Reading a nanobody interface one substitution at a time

The target is a regulatory protein from Actinomycetes, or possibly one domain of it.

Target sequence: MALLAGVPDDVRRGFAAQVLGPVLDHDVRSGTGLAETLATFLDESGSWSRTAARLHLHVNTVRYRIGRVEELTGRDLGSFSDRVDLYLALRSR

Starting nanobody, numbered sequentially rather than by an antibody scheme: QVQLQESGGGSVQAGGSLRLSCVASGSTSSIHWMDWYRQAPGKQRELVAGITRSGRTIYGDFVKGRFTISRDNAKNTVYLQMDSLKPEDTAVYYCAAIVDLYGGDVEQYWGHGTQVTVSS

Backbone model:
Amino acid sequence: MALLAGVPDDVRRGFAAQVLGPVLDHDVRSGTGLAETLATFLDESGSWSRTAARLHLHVNTVRYRIGRVEELTGRDLGSFSDRVDLYLALRSR
Amino acid sequence: QVQLQESGGGSVQAGGSLRLSCVASGSTSSIHWMDWYRQAPGKQRELVAGITRSGRTIYGDFVKGRFTISRDNAKNTVYLQMDSLKPEDTAVYYCAAIVDLYGGDVEQYWGHGTQVTVSS
Repeated sequence: MALLAGVPDDVRRGFAAQVLGPVLDHDVRSGTGLAETLATFLDESGSWSRTAARLHLHVNTVRYRIGRVEELTGRDLGSFSDRVDLYLALRSR
Repeated sequence: QVQLQESGGGSVQAGGSLRLSCVASGSTSSIHWMDWYRQAPGKQRELVAGITRSGRTIYGDFVKGRFTISRDNAKNTVYLQMDSLKPEDTAVYYCAAIVDLYGGDVEQYWGHGTQVTVSS
């Protein structure tokens, strides 16, 4: 993302902490792969089945983890603008 | 640990409507997704709709806007409003719940099912 390369580090980290902080904190506490699952889900264009296949998980586990991401962030992964924000936050870590 | 009880099934003419309900009891605070599945004779069970406790919904492609899932978390109840019913919608409809287990695993619980019959 060429635009992100021009953003000061503290602004990028502040954005990532605001958007993804609860997800990252959850992953540290529980050892669960919410951030990895989110990144894969976005890479697979929101496909439940392709995400599950790529991570070698049952689709219900993917559905649960994405649902937890939505709860923790207040974002809707069915929304393109929310997907963009989450993608940028992942890249701003 | 979770029990699910469906109601609202029955017989209706094509083009008609039905509203299904599913009440959850037991360890309901751990329920994340509540879903409706259906199974016609000789066919595999298929997802009709799902809803999270925050209200995000998904639908099977065959629904085509004819069905609406909703959820009342205070009553631990999920609903399926079924409009413009077709004979091919005839099936047993099952309520299901995806439940958060300790350690980040999930478990799926099933109701007993309710019959929906759509006549020509």

All structures and effects on binding described here are computed predictions, not measurements.

What happens with Ile98Phe, which puts an aromatic ring into the nanobody's CDR3 loop?

Prediction: Computed binding goes down sharply. Ile98 rests against target Asn60, whereas the variant cannot be placed reliably on the target. The ring may be too bulky for this spot. The starting design remains the parent, the design on which the next substitution is made.

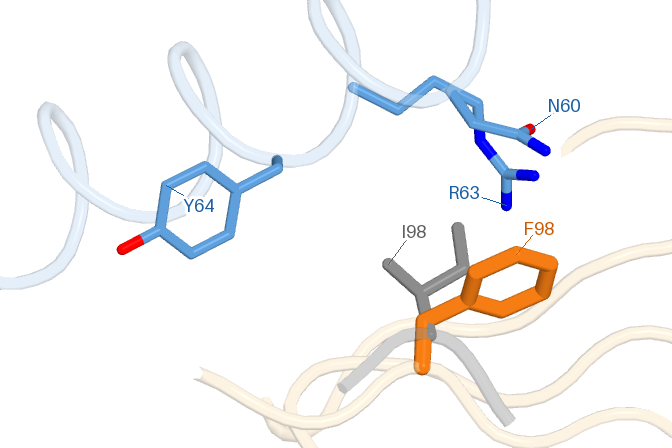
Ile98Phe, with the old side chain in gray, the new one in orange, and target Asn60, Arg63 and Tyr64 in blue. These views use one predicted model apiece and draw its polar contacts as dashes; some don't hold up in repeat predictions, and the text doesn't count them.

How does the smaller side chain of Ile98Val fare?

Prediction: It is strongly deleterious, again leaving no dependable model of the complex. Valine keeps isoleucine's branching but is one carbon shorter. Together with the phenylalanine result, this suggests that packing against target Asn60 requires a close match in size and shape.

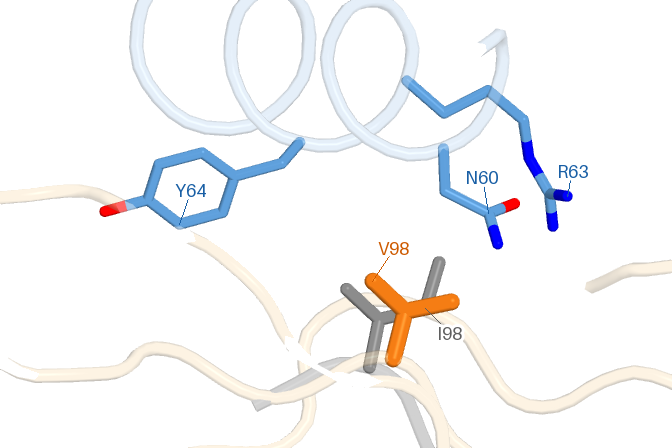
Ile98Val beside target Asn60, Arg63 and Tyr64.

What does lengthening an acidic CDR3 side chain with Asp100Glu do?

Prediction: Computed binding goes up, and this variant becomes the parent. Both residues hydrogen-bond to target Tyr64 and lie against it, while nanobody Arg56 loses its packing with target Trp48. The contacts do not explain the gain, though glutamate's extra reach may allow a more relaxed geometry.

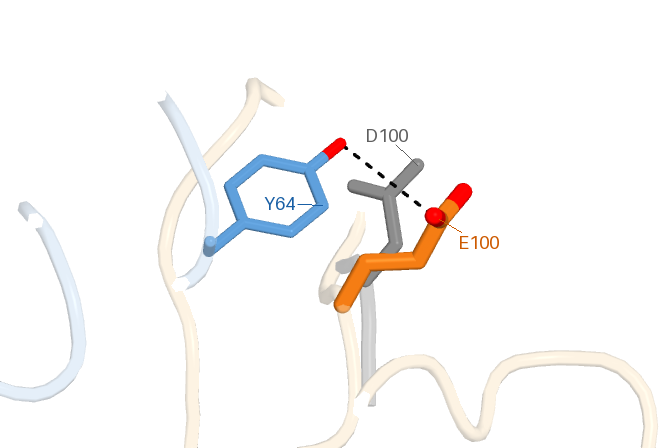
Asp100Glu beside target Tyr64.

What if Asp35Gly removes a side chain from CDR1?

Prediction: The modelled affinity falls steeply. Asp35 forms a salt bridge with target Arg63, and the variant has no convincing bound arrangement. Glycine cannot pair with that positive charge and may also loosen the backbone.

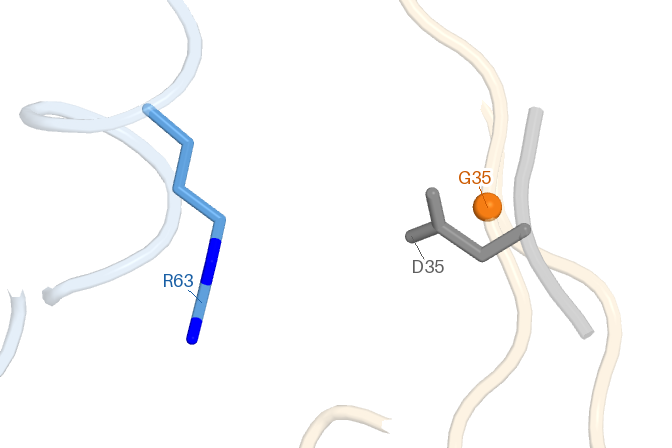
Asp35Gly beside target Arg63.

In CDR2, what comes of trading charge for a ring with Arg53Phe?

Prediction: Computed binding drops a long way, and the nanobody's placement becomes uncertain. Arg53 sits near the like charge of target Arg68, but it also lies against target Glu71 and forms a salt bridge with it. Losing that attraction probably costs more than relieving the repulsion gains.

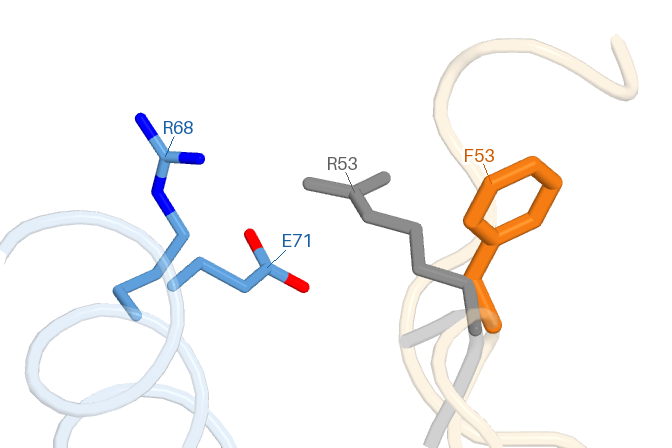
Arg53Phe beside target Arg68 and Glu71.

How does Asp35Glu, which lengthens the CDR1 acid, compare with the parent?

Prediction: It is highly deleterious, and no trustworthy complex emerges. The negative charge is still there, so charge alone seems insufficient. The salt bridge to target Arg63 may depend on aspartate's shorter reach.

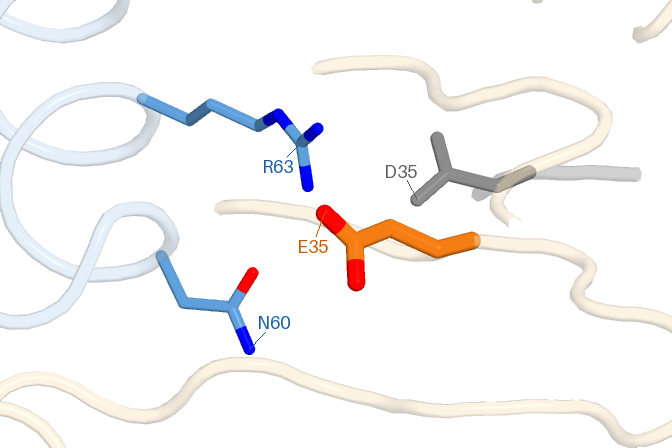
Asp35Glu beside target Asn60 and Arg63.

What about Arg53Lys, one positive residue for another?

Prediction: Expected affinity falls markedly. Lysine makes no persistent contact with the target, so the salt bridge to target Glu71 is gone. Arginine's longer side chain and broad guanidinium group probably reach that carboxylate in a way lysine cannot.

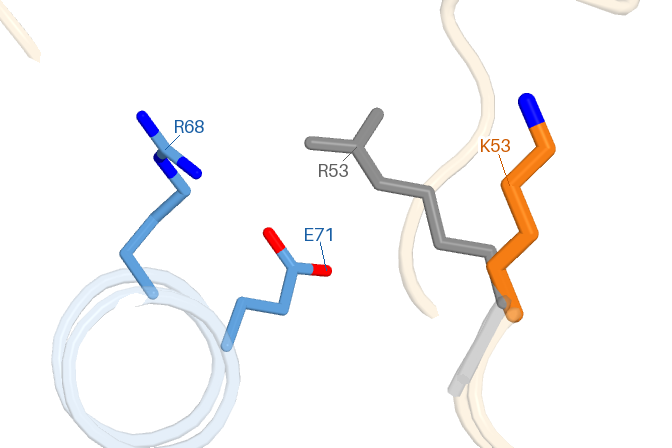
Arg53Lys beside target Arg68 and Glu71.

What follows when Trp33Arg replaces a CDR1 aromatic with a charged residue?

Prediction: Computed binding goes down greatly, with no reliable binding mode. Trp33 lies against target Arg63 and hydrogen-bonds to its backbone. Arginine would give up the broad indole surface and bring two positive charges together, and either could account for the loss.

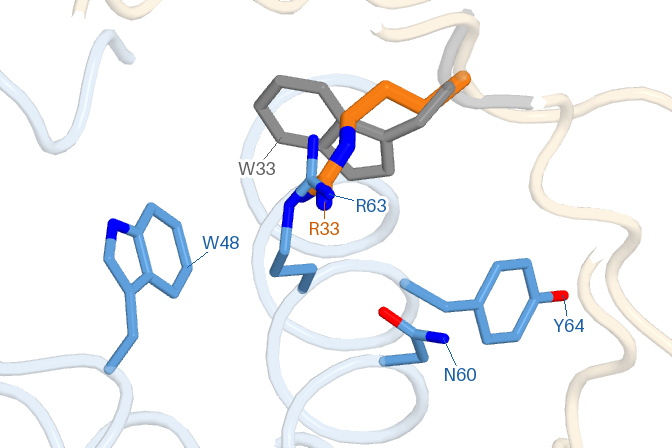
Trp33Arg, laid onto the parent's pose, with target Trp48, Asn60, Arg63 and Tyr64.

What is the effect of Glu100Gln, which turns the CDR3 acid into an amide?

Prediction: The substitution is severely deleterious, and the complex is no longer modelled with confidence. Glutamine is about the same size as glutamate and could in principle still hydrogen-bond to target Tyr64. Since both acids support that contact, the carboxylate seems important, perhaps as the stronger acceptor.

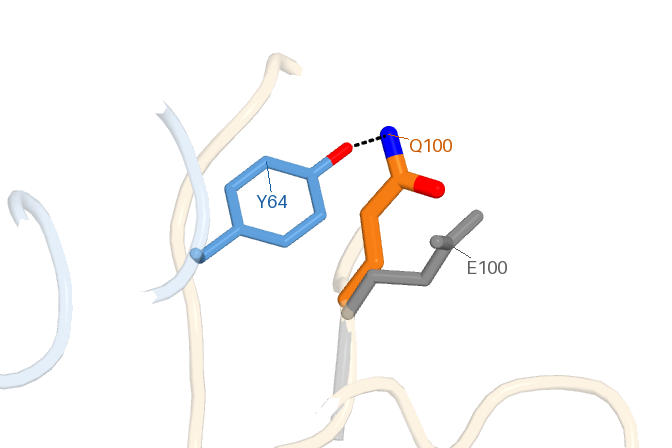
Glu100Gln beside target Tyr64.

How does the large ring system of Arg53Trp do in CDR2?

Prediction: Modelled affinity falls far below the parent's, with no well-defined placement on the target. Tryptophan offers surface for packing but no charge to pair with target Glu71. All three replacements of Arg53 point to the value of that salt bridge.

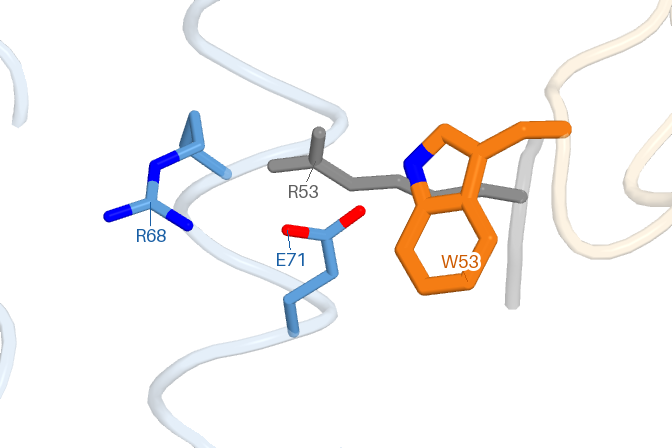
Arg53Trp beside target Arg68 and Glu71.

What happens when His32Phe swaps a polar CDR1 ring for a nonpolar one?

Prediction: The substitution is beneficial and is carried forward. His32 packs against target Tyr64 and Gly67 and hydrogen-bonds to target Glu71. Phenylalanine gives up that bond but extends the packing to target Arg68 and Glu71. With no side chain, Gly67 likely leaves a shallow hollow on the helix that a flat, hydrophobic ring covers well.

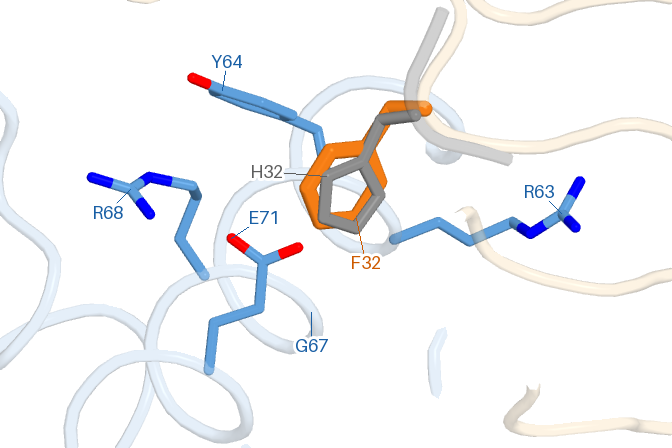
His32Phe beside target Arg63, Tyr64, Gly67, Arg68 and Glu71.

What does Ile58Phe, a larger hydrophobic residue in CDR2, bring?

Prediction: Computed affinity rises, making this variant the parent. Isoleucine only grazes target Trp48 and Arg63, whereas phenylalanine settles against Trp48. Nanobody Arg56 also gains packing with target Asp76. The ring plausibly fills space that was left open beside the indole.

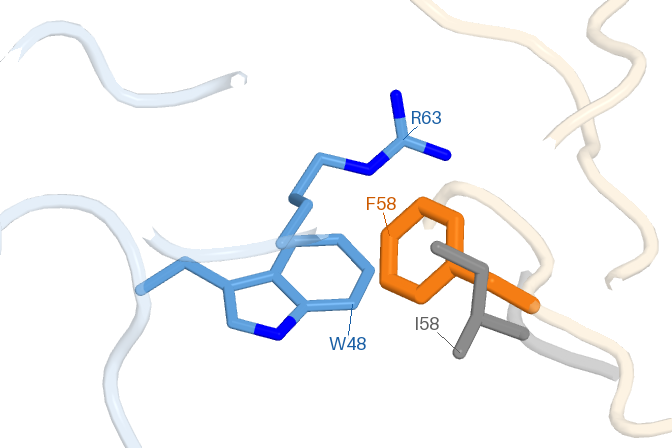
Ile58Phe beside target Trp48 and Arg63.

What if Gly103Pro restricts the CDR3 backbone?

Prediction: The effect is neutral, so the parent keeps glycine. Gly103 just brushes target Thr32, and proline makes only glancing contact with target Ser30 and Thr32. This position appears too peripheral for the change to matter much.

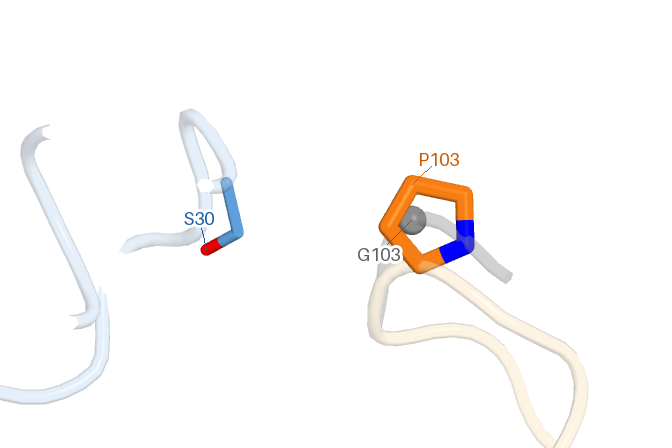
Gly103Pro beside target Ser30.

How does adding a hydroxyl to the CDR1 ring with Phe32Tyr turn out?

Prediction: Computed binding goes down sharply. Tyrosine hydrogen-bonds to target Glu71 and the backbone of target Gly67, and a backbone hydrogen bond appears between nanobody Gly104 and target Arg65. However, the ring no longer packs against target Arg68, and nanobody Ile98 loses the packing it has with target Arg63 in the parent. Accommodating the hydroxyl may shift the interface, though the contacts do not fully explain so large a loss.

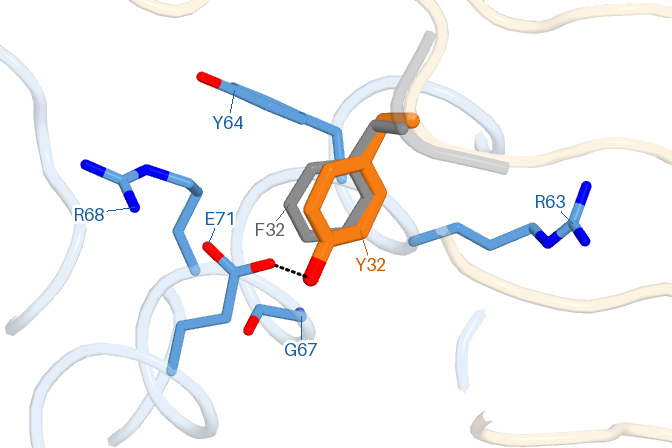
Phe32Tyr beside target Arg63, Tyr64, Gly67, Arg68 and Glu71.

What about a small, branched side chain there, with Phe32Val?

Prediction: Expected affinity falls, though less than with tyrosine. Valine still meets target Tyr64 but loses the packing with target Gly67, Arg68 and Glu71. The site seems to reward the breadth of a ring as well as nonpolar character.

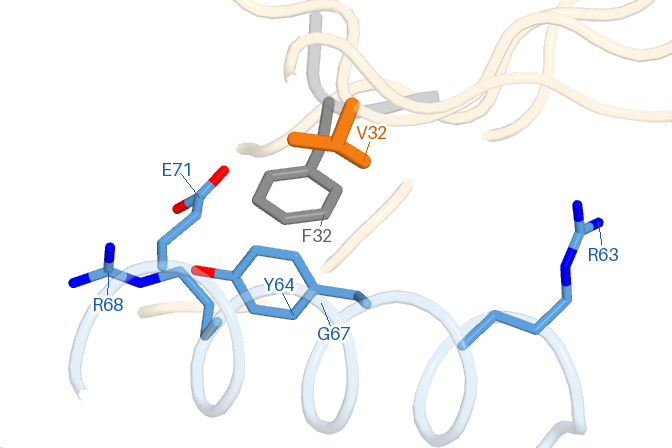
Phe32Val beside target Arg63, Tyr64, Gly67, Arg68 and Glu71.

What results when Gly104Arg adds a long, charged side chain to CDR3?

Prediction: Computed binding is essentially unchanged, and the substitution is not kept. Glycine skims target Tyr64, and arginine only skims target Thr32 and Tyr64, apparently finding no partner for its charge.

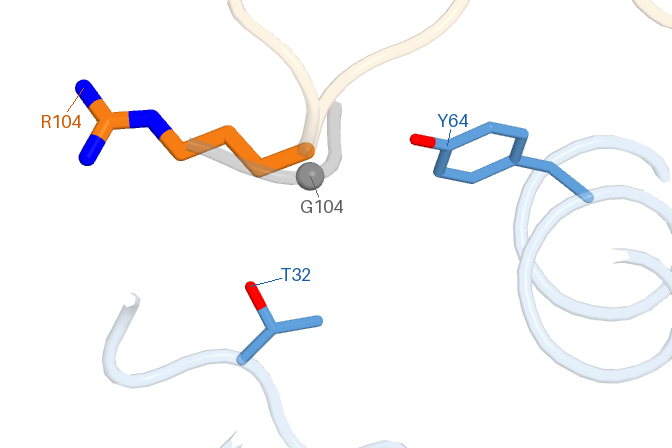
Gly104Arg beside target Thr32 and Tyr64.

The best design overall is His32Phe/Ile58Phe/Asp100Glu. Its predicted binding is far better than that of the starting nanobody, and its interface is modelled with confidence.

Final sequence: QVQLQESGGGSVQAGGSLRLSCVASGSTSSIFWMDWYRQAPGKQRELVAGITRSGRTFYGDFVKGRFTISRDNAKNTVYLQMDSLKPEDTAVYYCAAIVELYGGDVEQYWGHGTQVTVSS

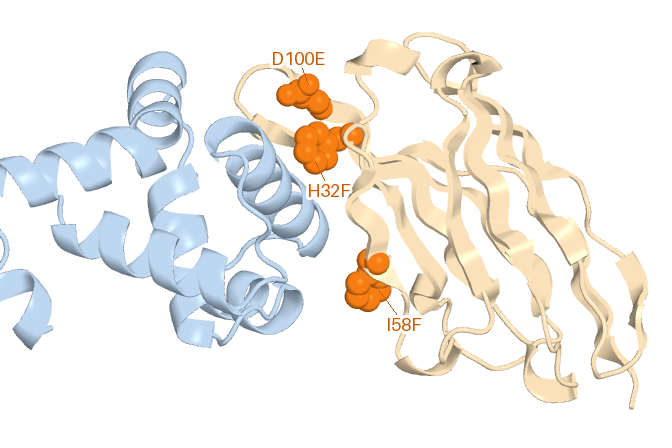
The final complex, with the target in pale blue, the nanobody in pale orange and the His32Phe/Ile58Phe/Asp100Glu side chains as orange spheres.

Against this target, the predictions favor aromatic packing combined with precisely placed charges. Nanobody Phe32 covers the helical patch of target Tyr64, Gly67, Arg68 and Glu71. Nanobody Trp33 and Phe58 both meet target Trp48, and Trp33 also holds target Arg63. Among the charged positions, the predictions favor aspartate at 35 for target Arg63, arginine at 53 for target Glu71, and an acid at 100, preferably glutamate, for target Tyr64. Isoleucine suits position 98, against target Asn60 and Arg63.

Other modelled contacts are untested by substitution: nanobody Arg56 forms salt bridges with target Glu70 and Asp76, Val106 rests on target Asn60 and Tyr64, and Gln108 hydrogen-bonds to target Asn60. Nanobody positions 103 and 104 tolerate the changes tried, without predicted gain.

The predictions argue against removing the charges at nanobody positions 35, 53 and 100, putting arginine at 33, resizing Ile98, or shrinking Phe32 or adding a hydroxyl to it. Even substitutions that preserve charge are disfavored at 35 and 53, where reach and shape appear to matter as well.